Student: How does a binder grip a surface made largely of small alanine and valine side chains, with a few charged groups and the edge of a strand alongside?

Tutor: It has to fit closely against shallow nonpolar patches while leaving polar groups with partners. The binding changes we discuss are a computer model's assessments of predicted interfaces, not measurements.

Student: The target is a response regulator transcription factor from Alphaproteobacteria, possibly just one domain: MPGHHQRVLIVDDDKAVREALEFALRLQGFCVRVYSGGQELLAGGDLDTAGCVIVDDRMPDMDGLELIDQLRRRAIPVPAILMTSHVTDRLQAQAAVAGVQVVLEKPFLENALAASIQTILGAPDCLPGT

The starting binder is a nanobody, numbered sequentially along its chain: QVQLVESGGGLVQAGGSLRLSCAASGSLPSNGWMGWYRQAPGKERELVAAIRESGKAIYADSVKGRFTISRDNAKNTVYLQMNSLKPEDTAVYYCNFNYLEDRGGYYLVVNYWGKGTPVTVSS

Predicted structure:
Amino acid sequence: MPGHHQRVLIVDDDKAVREALEFALRLQGFCVRVYSGGQELLAGGDLDTAGCVIVDDRMPDMDGLELIDQLRRRAIPVPAILMTSHVTDRLQAQAAVAGVQVVLEKPFLENALAASIQTILGAPDCLPGT
Amino acid sequence: QVQLVESGGGLVQAGGSLRLSCAASGSLPSNGWMGWYRQAPGKERELVAAIRESGKAIYADSVKGRFTISRDNAKNTVYLQMNSLKPEDTAVYYCNFNYLEDRGGYYLVVNYWGKGTPVTVSS
Repeated sequence: MPGHHQRVLIVDDDKAVREALEFALRLQGFCVRVYSGGQELLAGGDLDTAGCVIVDDRMPDMDGLELIDQLRRRAIPVPAILMTSHVTDRLQAQAAVAGVQVVLEKPFLENALAASIQTILGAPDCLPGT
Repeated sequence: QVQLVESGGGLVQAGGSLRLSCAASGSLPSNGWMGWYRQAPGKERELVAAIRESGKAIYADSVKGRFTISRDNAKNTVYLQMNSLKPEDTAVYYCNFNYLEDRGGYYLVVNYWGKGTPVTVSS
């Protein structure tokens, strides 16, 4: 088979959020990797198999839209889901050009998160123990 | 399906002015932004200006005070008046309409893009 992009990458500087999202999505059958910030993601080597990336809007050092811009500058077209506490007019206009496909406004339900990922990837297909 | 057609681009001397037009066909959700993005050679596409049906406008910092966006809702047309043009404004200017589609817990980002109109500002 040609390359197959199934992994969900989560970037959020809040450890509790990362752990909660990782747990919830793995329980629903997604293959998940988590990162504490944009530099860790960019260094990590998982991008060529990523099916989507979920990024927090505001993070130290590199915010979510800046991270997505860095991915596009590197010719990495991975679909992006942006998590934000507030959808502002400027965020909407910038998300449109940055290659953000989904915006999740906090607080959101676990089923909304899963549904948004399925819009991008389809049904979960992760083998246990990965 | 929304289609966007740009016009008004061209070659102009630094300090000059141009007016871009973008006409939309199709039904435009009232919660969207219509406006202009630009892409210079070797650079990423960036916001220039956008305007809501209400007339509320936003601008990139690099163009504030020089560019003005306006909208004729009856014609589904937006205009970008570009004054005091600089060589740094040289780019392909793309019309865009975007809105957030509520999917019951998340928003899908919906984009429509024009084919672009080139603007060259010579020094």

Each variant is compared with its parent, the best design so far. What does Y106N do? This CDR3 tyrosine lies against the target's V102, L104, A115 and S116 and hydrogen-bonds to T119.

Tutor: The predicted effect is negative. Asparagine touches L104 and hydrogen-bonds to S116, but loses the other contacts. A small amide probably cannot replace a ring that spans the target's strand and helix. The tyrosine stays.

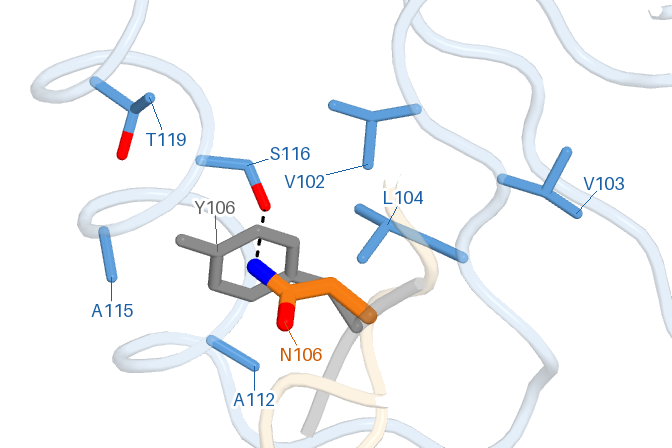
Y106N near target V102, L104, A115, S116 and T119, with the old side chain gray, the new one orange and target residues blue. Throughout, dashed lines are the polar contacts of just the one model drawn; the text goes by what most predictions agree on, which may be fewer bonds.

Student: And L100F, also in CDR3? The leucine rests on the target's Q92.

Tutor: That comes out neutral in the prediction. Phenylalanine reaches the target's V87, A95 and V103 as well as Q92, and the binder's Y37 and W113 now touch target A96. More contact does not necessarily mean a better interface, and the parent is unchanged.

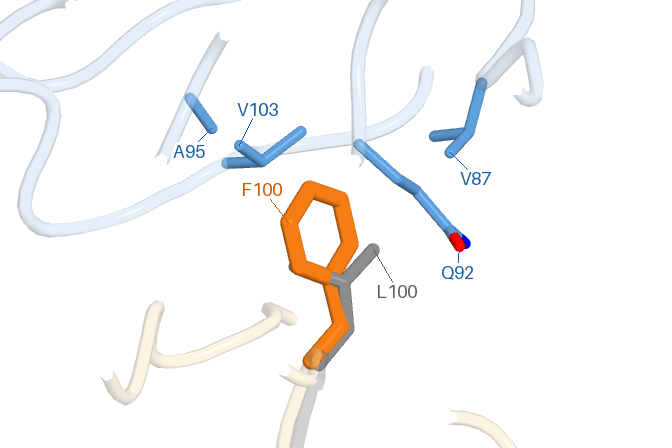
L100F with target V87, Q92, A95 and V103.

Student: The binder's N98, in the same loop, hydrogen-bonds to the target's Q92 and touches A96. What about N98F?

Tutor: Here the predicted effect is positive, and this variant becomes the parent. The ring lies against the target's Q92, A93 and A96. The hydrogen bond goes, as does the contact between binder W33 and Q92. Covering the helix's exposed alanines is probably worth more than a polar bond that water could also supply.

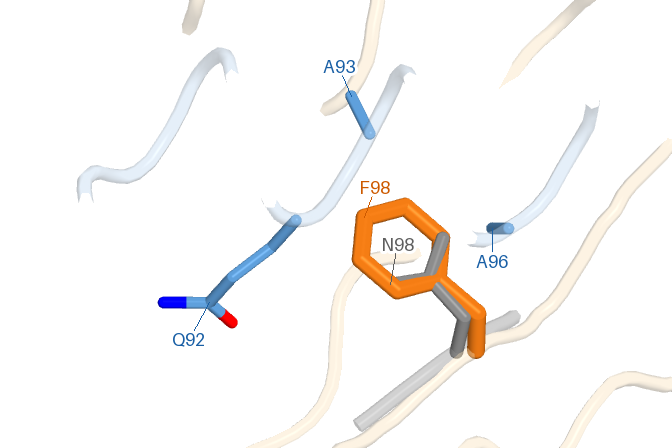
N98F with target Q92, A93 and A96.

Student: In this parent, I58 of CDR2 sits against the target's D89. How does I58R fare?

Tutor: Its predicted effect is strongly negative, so it is dropped. Arginine beside aspartate sounds attractive, but the model cannot place this variant on the target with confidence, leaving no contacts to interpret. Repulsion from the target's nearby R90 is one possibility.

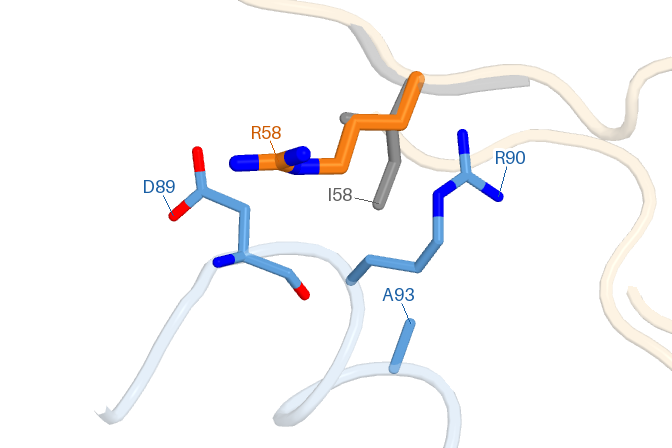
I58R laid onto the parent's pose, with target D89, R90 and A93.

Student: What of G105L? That CDR3 glycine only grazes the target's L104 and A112.

Tutor: The prediction is essentially unchanged. Leucine settles against A112, and the binder's Y106 adds packing against target T119. These contacts may be too peripheral to matter, and the glycine is kept.

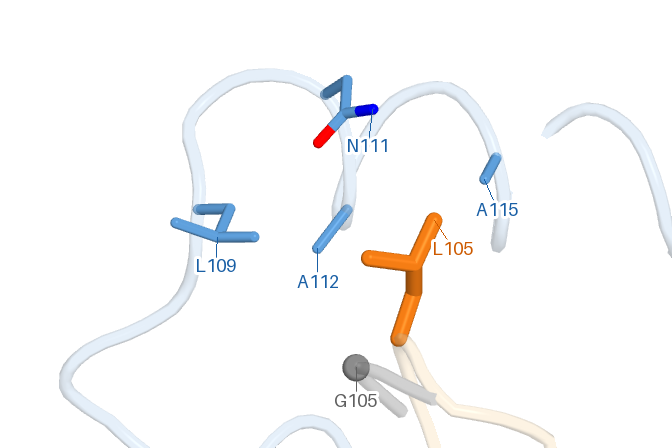
G105L with the target's L109, N111, A112 and A115.

Student: The binder's Y59, at the end of CDR2, hydrogen-bonds through its backbone to the target's R90. What happens with Y59F?

Tutor: The predicted effect is neutral, and the parent stands. Phenylalanine makes the same backbone bond, so the tyrosine hydroxyl appears to contribute little.

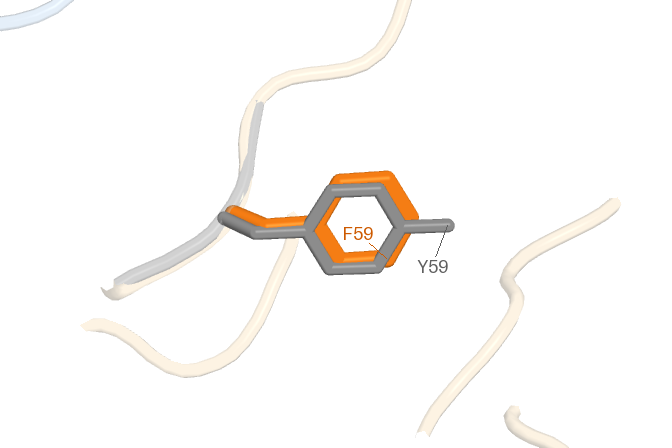
Y59F, with no target residue close enough to be drawn.

Student: In CDR3, Y107 pairs backbone to backbone with the target's V103 and also leans against it. What does Y107G do?

Tutor: Neither a gain nor a loss is predicted. The backbone bond survives without the ring, and the binder's L100 now touches V103, perhaps making up for the lost packing. The mutation is not carried forward.

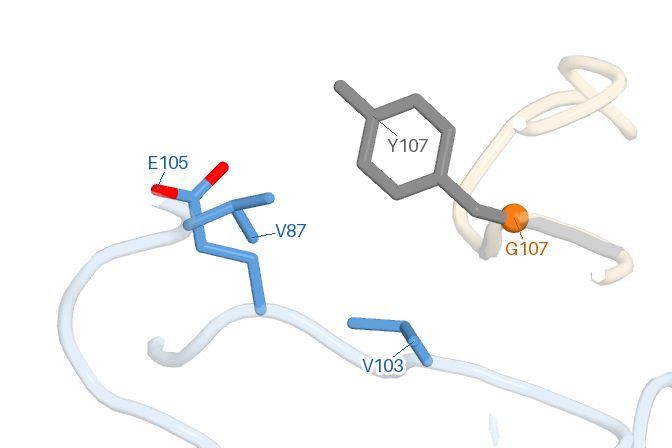
Y107G with target V87, V103 and E105.

Student: And Y107W, replacing that same tyrosine against target V103?

Tutor: Again the predicted effect is neutral, so tyrosine remains. Tryptophan keeps both the backbone bond and the packing. With glycine and tryptophan both tolerated, side-chain size seems unimportant here.

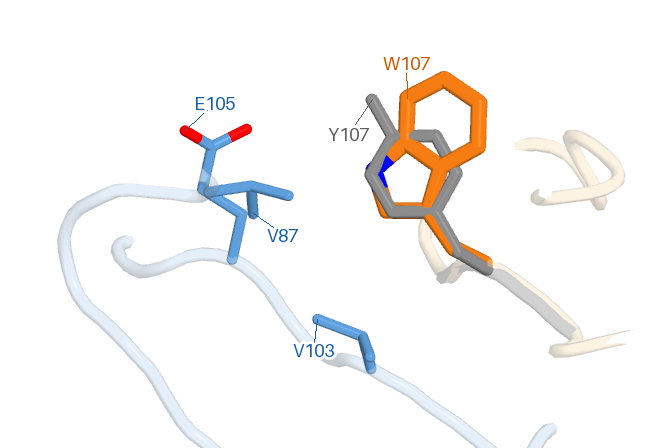
Y107W with target V87, V103 and E105.

Student: What about Y59R, at the tyrosine whose backbone binds the target's R90?

Tutor: It makes no real difference to the prediction and is not adopted. The backbone bond persists even with a positive charge added, which suggests that this side chain stays clear of the target.

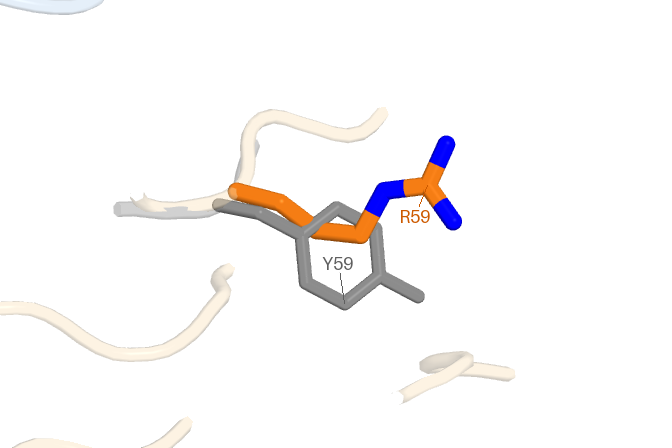
Y59R, with no target residue near enough to show.

Student: How does L100S compare? The binder's leucine is still against target Q92.

Tutor: A large negative effect is predicted, and it is discarded. Serine hydrogen-bonds to Q92, and binder Y107 picks up target V87. However, binder I58 loses target D89, and binder V109 loses target V100. Removing nonpolar bulk may unsettle the interface beyond the mutated position.

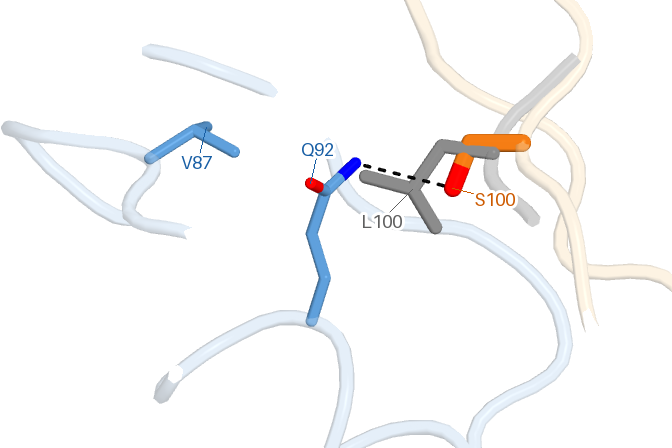
L100S with target V87 and Q92.

Student: The binder's V109, in CDR3, touches the target's V100 and Q101 and pairs with the Q101 backbone. What does V109L bring?

Tutor: A positive predicted effect, making this the new parent, with F98 retained. Leucine preserves the backbone bond while its packing shifts to the target's A95 and A96. The longer side chain probably lets one residue hold the strand edge and reach the helix's alanines.

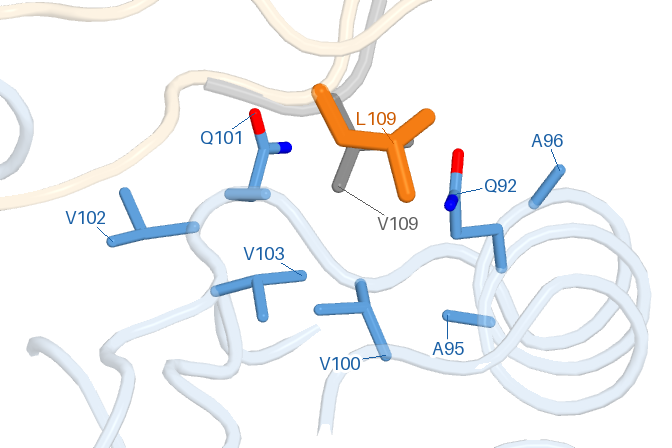
V109L with target A95, A96, V100 and Q101.

Student: On that parent, what about L100I, where the leucine touches target Q92?

Tutor: The predicted effect is sharply negative, so leucine stays. Isoleucine still touches Q92, and binder Y107 gains target V87, so the contacts do not explain the drop. Given that phenylalanine was tolerated and serine was not, the position may need bulk without branching right next to the backbone.

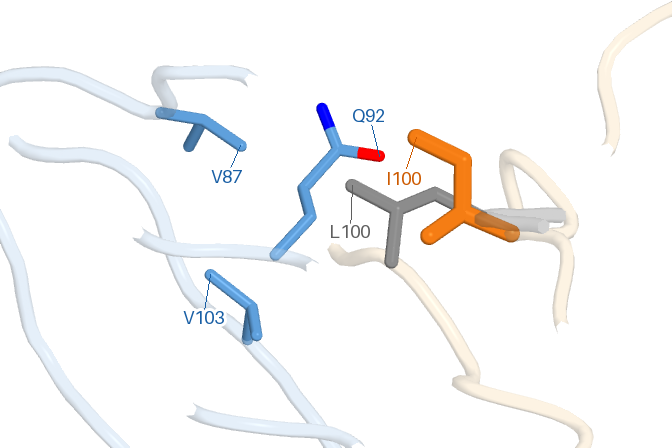
L100I with target V87, Q92 and V103.

Student: How does Y59F behave now that the parent has L109? The tyrosine's backbone still binds target R90.

Tutor: As before, the predicted effect is neutral and the parent is kept. The bond to R90 remains, consistent with this position working through its main chain.

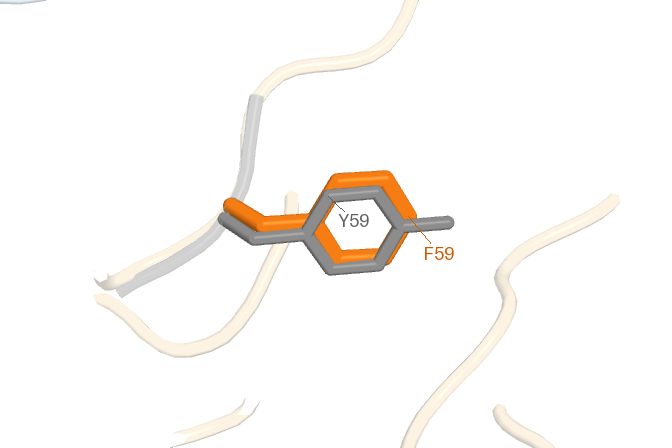
Y59F in the parent carrying L109, with no target residue close enough to be drawn.

Student: And Y107P, at the tyrosine that packs and pairs with target V103?

Tutor: Strongly negative is the predicted effect, and it is set aside. Both the packing and a backbone bond to V103 remain in the model, so the contacts alone give no reason. Unlike glycine, tyrosine and tryptophan, proline lacks a backbone NH and locks its backbone in a ring, which may strain the pairing with the strand.

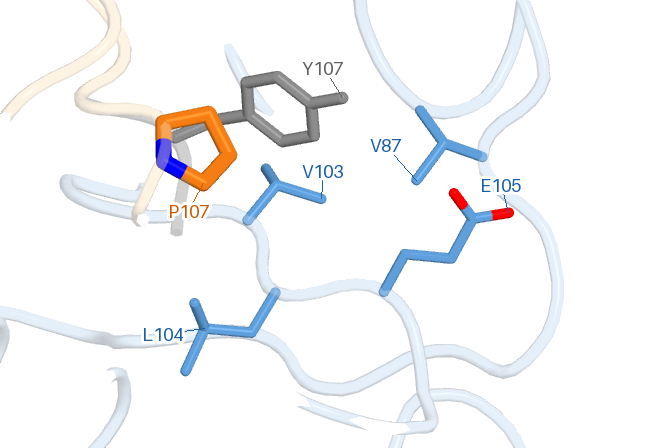
Y107P with target V87, V103, L104 and E105.

Student: The binder's N111, in CDR3, touches the target's A96 and hydrogen-bonds to its backbone. What does N111F do?

Tutor: The prediction shows a large negative effect, and asparagine is retained. Phenylalanine loses both interactions with A96 and merely brushes target V100, which the binder's L109 now contacts too. The ring seems to give up a well-placed hydrogen bond without finding a surface to cover, unlike the same swap at binder position 98.

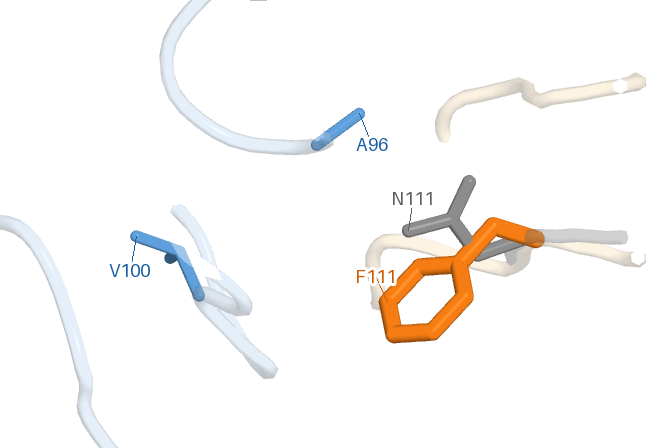
N111F with target A96 and V100.

Student: Which design is best overall?

Tutor: The one carrying N98F and V109L. Its predicted binding is far better than the starting design's, and its interface is modelled with confidence: QVQLVESGGGLVQAGGSLRLSCAASGSLPSNGWMGWYRQAPGKERELVAAIRESGKAIYADSVKGRFTISRDNAKNTVYLQMNSLKPEDTAVYYCNFFYLEDRGGYYLLVNYWGKGTPVTVSS

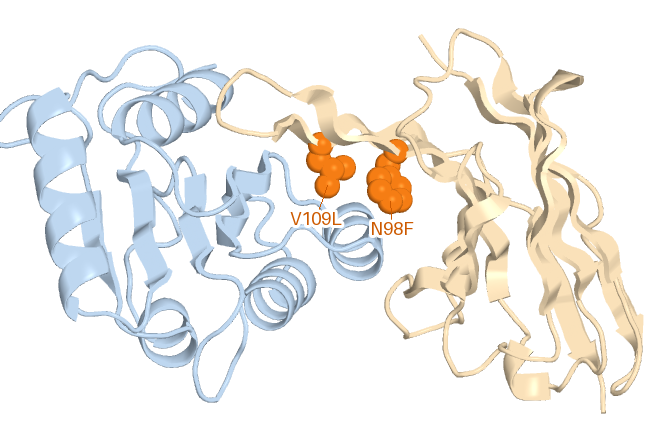
The whole final complex, with the target pale blue, the binder pale orange and the side chains that differ from the start as orange spheres.

Student: So what does this target want from a binder?

Tutor: The predictions favor nonpolar cover over the target's helix from Q92 to A96, with phenylalanine at binder position 98 and leucine at 109. They favor leucine at binder 100, though phenylalanine is tolerated, and tyrosine at 106 to span strand and helix. They also favor asparagine at binder 111, bonded to the target's A96 backbone.

The backbones of binder residues 107 and 109 pair with target V103 and Q101, and that of 59 binds target R90. Side chains have considerable freedom at binder 59, and at 107 apart from proline. Binder Y37, R45, L47 and W113 cover target A93 and V97, and binder K56 forms a salt bridge with target D89, although no variant tests these residues.

In the binder, the predictions argue against arginine at 58, serine or isoleucine at 100, asparagine at 106, proline at 107 and phenylalanine at 111. They favor added nonpolar bulk where it fits against the helix's alanines and leaves the hydrogen bonds to the target's backbone intact.